Designing a nanobody against an HNH endonuclease from Bacteroidota

Target sequence: MDKEDSYRKLLFDKRWLEKKARIIQRDNCQCKICGSNWHLVVHHKQYHVHKNSGKKFLPWEYDDKYLVTLCESCHKKGHDLYDIPVKFI

Starting nanobody, numbered sequentially along the chain: QVQLVETGGGLVQAGGSLRLSCAASGNTSGIDIMGWYRQAPGKQRELVAAIDSGGLTVYADSVQGRFTISRDNAKNAVYLQMNSLTPEDTAVYFCNAQRLSEYDRESQVFYWGQGTQVTVSS

Folding the sequences together gives this model.
Amino acid sequence: MDKEDSYRKLLFDKRWLEKKARIIQRDNCQCKICGSNWHLVVHHKQYHVHKNSGKKFLPWEYDDKYLVTLCESCHKKGHDLYDIPVKFI
Amino acid sequence: QVQLVETGGGLVQAGGSLRLSCAASGNTSGIDIMGWYRQAPGKQRELVAAIDSGGLTVYADSVQGRFTISRDNAKNAVYLQMNSLTPEDTAVYFCNAQRLSEYDRESQVFYWGQGTQVTVSS
């Protein structure tokens, strides 16, 4: 199984599908920066890596406080301006 | 802009069946995941079923074996056949579509329909 097939399984995992919807509902179906209700994305504020294995956390393994709803435009601006922090846990 | 339009909701007696339909229109390029969520009064919106462009499906445990999701990729449409309905299935059902973000392949853009009411009477 190649890397792209494995990642598609993560995006379609029931745990991630449920968590994304919950985060969007928590955020009132609006971008937390500009308030837009268009083109919403769930954004990880940090990436976490397991200290023991060196493997990245799965998308659904993050505490809700590390997730935020953004519109695609605000999401792009954040990526253009800042690198997302990586934390070893 | 993507627009999702749900049809097929209504009132049905327990044990009955309904079929929901949803069509996506507008800039539908890149839509990979389509599905259904539902929200009962006072509860959080929950996944019911989802289907990807290759036909892979997932279902909530509470609907497994009773509901069937299907998809017509040419029409960008998704369908939910709901059998053996109970009053606990009463909710507003929302069509959902997702595509990969053009700016980050790890992120998906969510689109919601306006919802269609399903009411199951005892």

Every structure and outcome here is a computational prediction, not a measurement.

The first trial combines D52E in CDR2 with D104N in CDR3. The binder's Asp52 rests against target Phe12, and its Asp104 against target His75. Binding is expected to stay about the same, so the starting design remains the parent. Both replacements keep those contacts, suggesting tolerance for small polar changes.

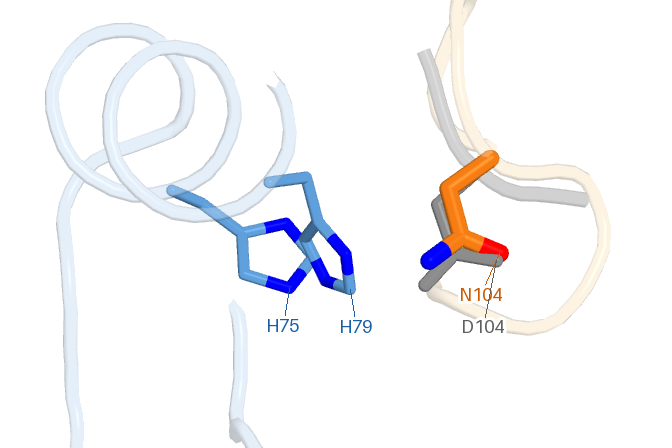
D104N near target His75 and His79, with the old side chain gray, the new one orange and target residues blue. Only one of the repeated predictions is pictured each time, with dashes for its possible hydrogen bonds; the description keeps to bonds found in a majority of the models.

Next come R99M and F110K in CDR3. Arg99 forms a salt bridge with target Glu72, while Phe110 lies against target Lys20 and Ile24 and hydrogen-bonds to Leu40, backbone to backbone. The pair is expected to hurt badly and is dropped. The nanobody can no longer be placed reliably. Losing the salt bridge or putting a positive charge beside Lys20 could each be responsible.

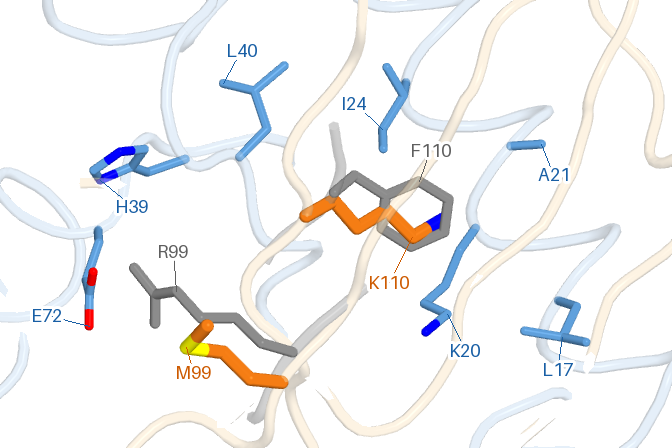
F110K and R99M with target Lys20, Ile24, Leu40 and Glu72.

T57N changes a CDR2 threonine that only grazes target Phe12. No real difference is expected, and the parent stays. Asparagine is just as peripheral.

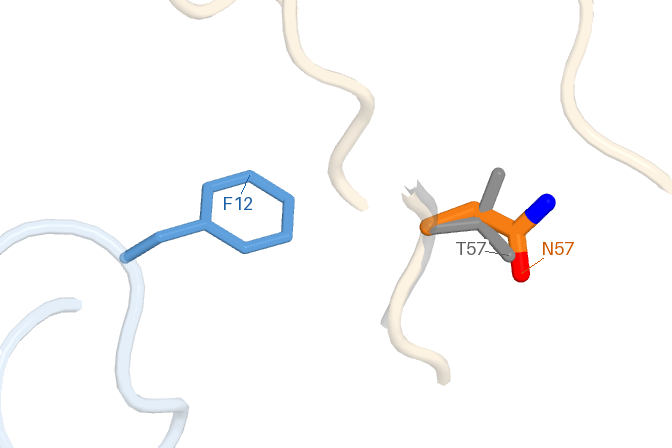
T57N beside target Phe12.

L100S and S101L swap neighbors in CDR3, where Leu100 brushes target Leu11 and Ser101 hydrogen-bonds to target Glu72. This is expected to help and becomes the parent. Ser100 has no lasting contact, but Leu101 settles against target Val41 and Glu72. The binder's Tyr103 trades its Glu72 contact for hydrogen bonds to target His75 and the Lys76 backbone. Leucine may simply find more surface to bury here, though the mutations are not separated.

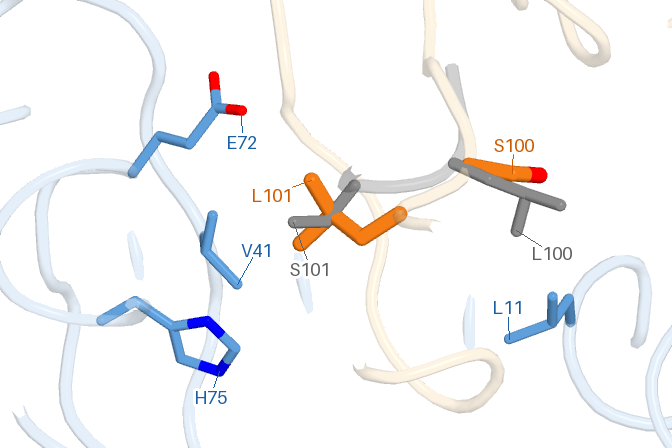
S101L and L100S with target Leu11, Val41, Glu72 and His75.

F110L, on its own, replaces the ring lying against target Lys20 and Ile24. It is expected to help, and it carries forward. Leucine keeps both contacts and the backbone bond to target Leu40, while framework Gln44 regains a contact with target Arg22. The local contacts don't explain the gain, but a smaller hydrophobic side chain may fit more comfortably.

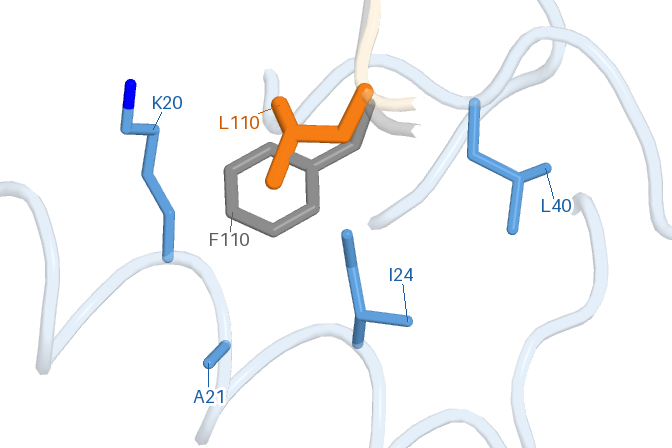
F110L with target Lys20, Ala21, Ile24 and Leu40.

The following trial pairs S100P with Q108T in CDR3. Ser100 has no stable partner, whereas Gln108 touches target Leu11 and hydrogen-bonds to Trp16 and Lys20. Together they are expected to help, giving a new parent. Pro100 meets Leu11, and Thr108 keeps Leu11 and Lys20. The Trp16 bond passes to the backbone of binder Glu106, which also shifts from target Tyr7 to Leu10. Proline may stiffen the loop, but either mutation could supply the gain.

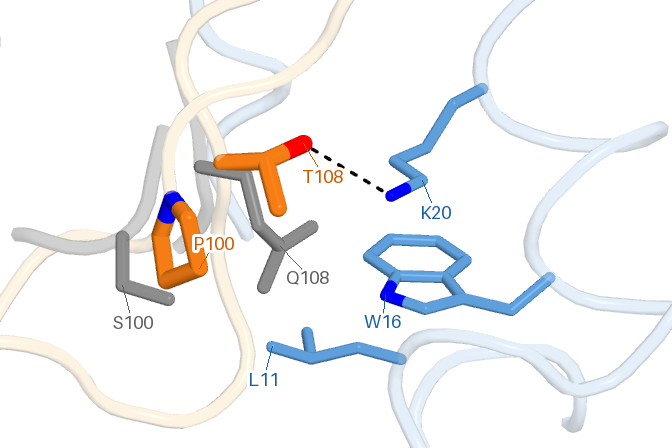
Q108T and S100P with target Leu11, Trp16 and Lys20.

L101I comes with Y111Q, also in CDR3. Leu101 spans target Val41 and Glu72, and Tyr111 both leans on and hydrogen-bonds to target His39. Expected to hurt severely, the combination is discarded. Ile101 retains only Val41, and Gln111 leaves His39 for Trp38. Isoleucine's earlier branching or the missing tyrosine ring could be the cause.

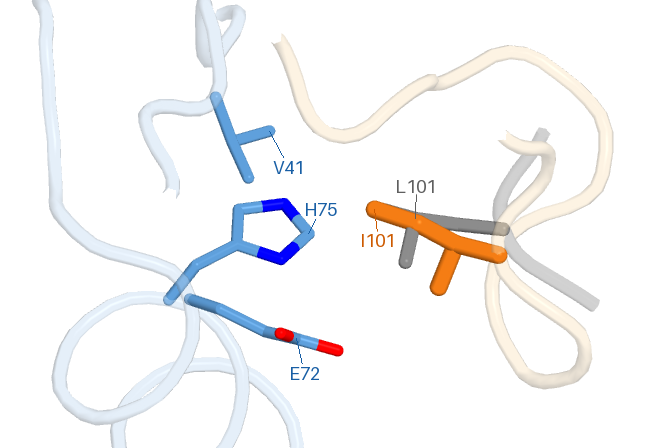
L101I with target Val41, Glu72 and His75.

L101F changes only that leucine against target Val41 and Glu72. It is expected to hurt, so leucine stays. Phenylalanine keeps both partners and reaches target His75, but binder Tyr103 loses His75 and Pro100 loses target Leu11. The larger ring probably crowds its neighbors in the loop.

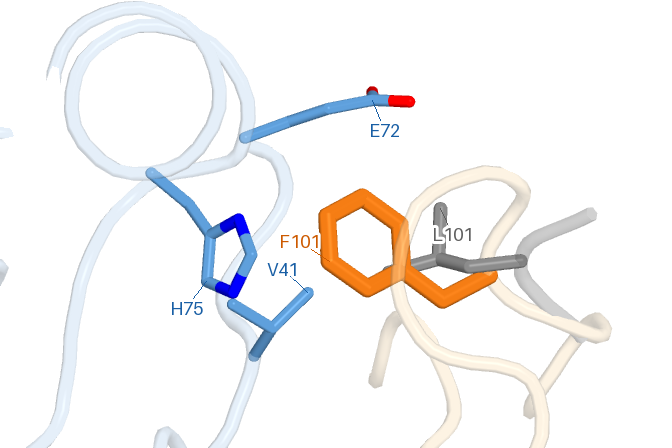
L101F with target Val41, Glu72 and His75.

Then come Y103L and R105K in CDR3. Tyr103 lies along target His75, Lys76 and His79, hydrogen-bonding to His75 and the Lys76 backbone. Arg105 touches target Tyr7 and forms a salt bridge with Glu4. The change is expected to hurt and is not kept. Leu103 holds only Lys76, and Lys105 only Tyr7. The lost polar contacts are a likely reason, since leucine has no hydroxyl and lysine reaches less far than arginine.

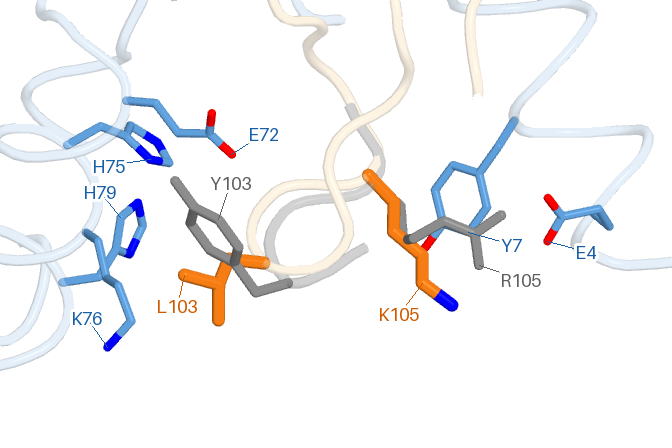
Y103L and R105K with target Glu4, Tyr7, His75, Lys76 and His79.

S53P alters a CDR2 serine at the fringe of target Arg8, and S107T a CDR3 serine that skims target Leu11, Val41, Val42 and His75. The parent stands, as these are expected to hurt. Pro53 remains marginal, while Thr107 presses against Val41 and binder Leu101 loses that contact. The added methyl may displace leucine, or proline may strain CDR2.

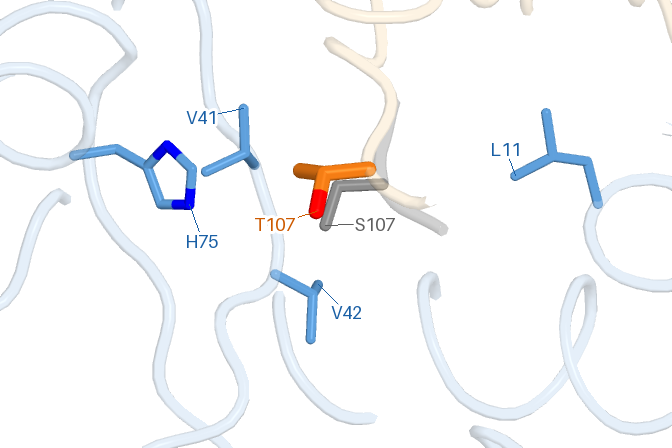
S107T with target Leu11, Val41, Val42 and His75.

Q98D replaces the CDR3 glutamine that hydrogen-bonds to target Lys20. It is expected to hurt a great deal and is rejected. Aspartate does form a salt bridge with Lys20, but binder Ile33 loses target Leu17, and binder Glu106 loses target Leu10 and Trp16. Glutamine's size and neutral amide probably suit the surrounding packing, which a new charge pair cannot make up for.

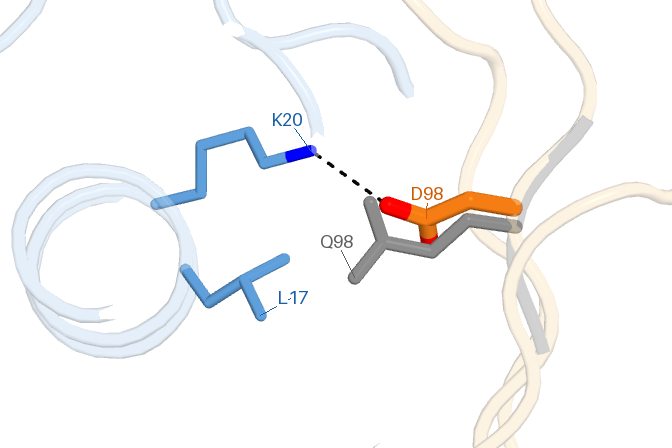
Q98D with target Leu17 and Lys20.

In CDR1, D32E lengthens an aspartate that forms a salt bridge with target Arg8. It is expected to neither help nor hurt, leaving the parent unchanged. Glutamate makes the same bridge, so either length seems to serve.

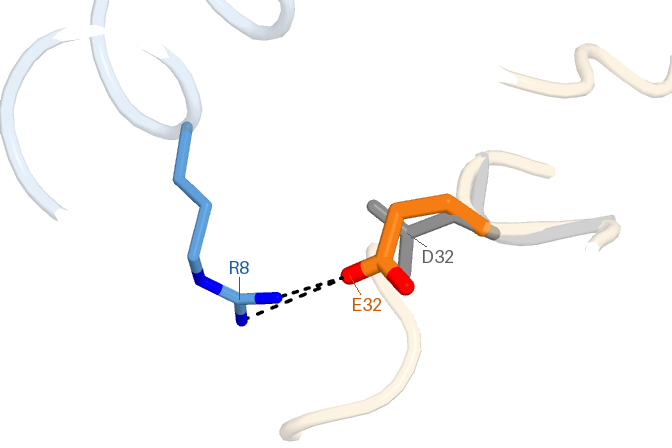
D32E with target Arg8.

P100G and E106D follow in CDR3. Pro100 sits against target Leu11, while Glu106 touches target Leu10 and bonds to Trp16 through its own backbone. Both are set aside because the pair is expected to hurt. Gly100 has no consistent contact, and Asp106 only brushes the target. A floppier loop, a shorter side chain, or both may loosen the hold on this patch.

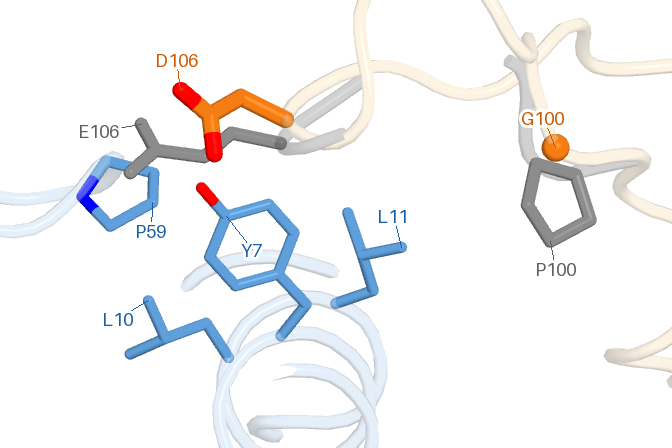
E106D and P100G with target Tyr7, Leu10, Leu11 and Pro59.

V58F changes a CDR2 valine against target Phe12 and Lys14, and L110I the leucine against target Lys20 and Ile24. Little change is expected, and the parent is retained. Both new residues keep their partners, although binder Tyr59 and Asp61 lose their polar contacts with Lys14 and binder Gln39 bonds to target Gln25. Isoleucine appears acceptable at 110, unless opposing effects cancel.

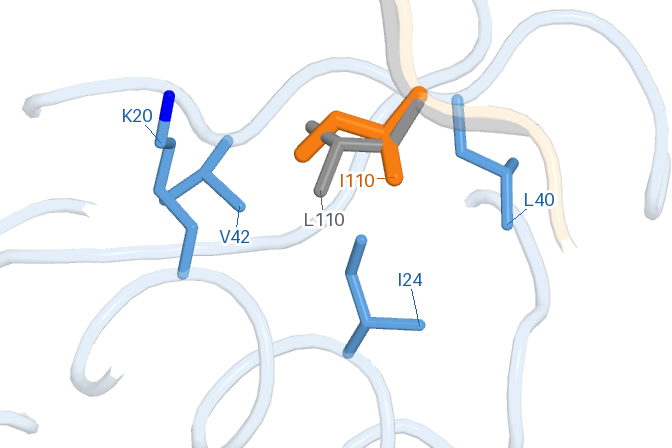
L110I with target Lys20, Ile24, Leu40 and Val42.

G54S and L56S both fall in CDR2, where Gly54 hardly reaches target Arg8 and Leu56 rests on target Phe12. The expected effect is neutral, so neither is adopted. Both serines make only glancing contact. Leu56 may be dispensable because several other binder residues also cover Phe12.

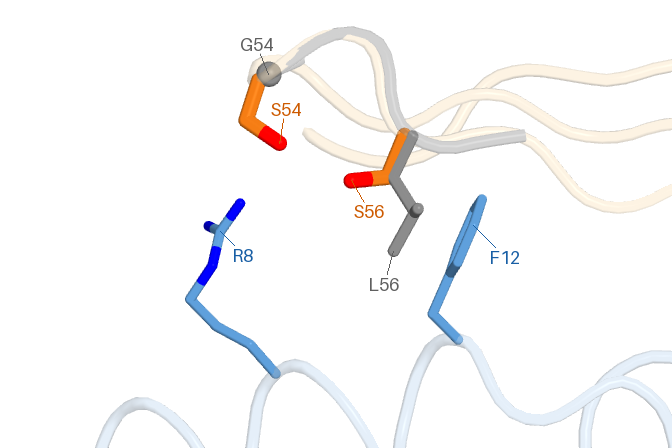
L56S and G54S with target Arg8 and Phe12.

D52L is tried with Q98W. In this parent, Asp52 touches target Phe12 and forms a salt bridge with Arg8, while Gln98 hydrogen-bonds to target Lys20. This is expected to hurt greatly and is dropped. Leu52 lies against Arg8 and Phe12, and Trp98 against Leu17 and Lys20, but the polar bonds are gone. As with Q98D, binder Ile33 loses Leu17 and Glu106 loses Leu10. That again suggests glutamine fits best at 98, though D52L may share the blame.

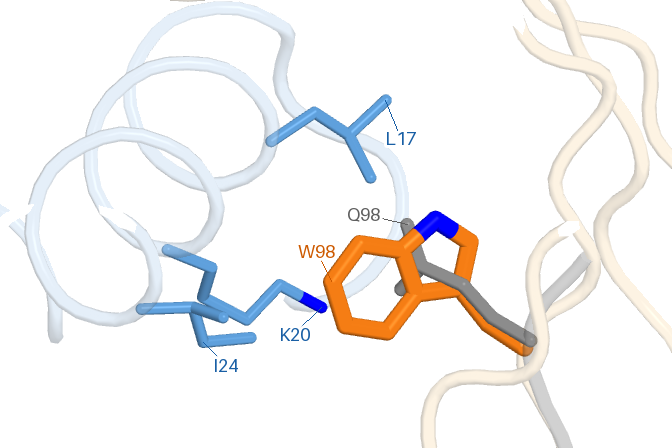
Q98W with target Leu17, Lys20 and Ile24.

The best design carries L100P (by way of serine), S101L, Q108T and F110L. It has a confidently modelled interface and is predicted to bind far better than the start.

Final nanobody: QVQLVETGGGLVQAGGSLRLSCAASGNTSGIDIMGWYRQAPGKQRELVAAIDSGGLTVYADSVQGRFTISRDNAKNAVYLQMNSLTPEDTAVYFCNAQRPLEYDRESTVLYWGQGTQVTVSS

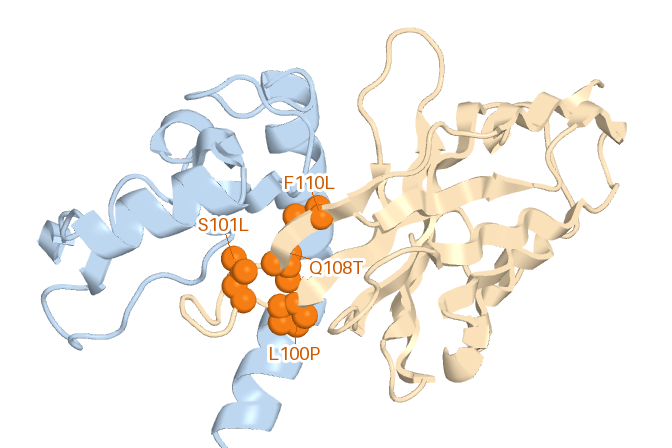
The final complex, with the target pale blue, the binder pale orange and side chains that differ from the start as orange spheres.

For this target, the predictions favor a closely fitted CDR3 with moderately sized hydrophobic side chains: leucine at 101 against target Val41 and Glu72, and leucine or perhaps isoleucine at 110 against Lys20 and Ile24. They also favor Pro100 with Thr108 over target Leu11, and neutral Gln98 bonded to target Lys20.

Evidence from paired mutations supports keeping the binder's Arg99 and Arg105 opposite target Glu72 and Glu4, its Tyr103 and Tyr111 at target His75 and His39, and its Glu106 by target Leu10. Acidic residues at binder positions 32 and 52 meet target Arg8, while CDR2 and the framework cover target Phe12 and Leu17, with apparent latitude at binder positions 54 and 56 to 58.

The clearest things to avoid are aspartate at 98 and phenylalanine at 101. Tryptophan at 98, glycine at 100 and lysine at 110 are also suspect, though each appears only alongside another mutation. A new contact is not enough when it costs the neighboring residues theirs.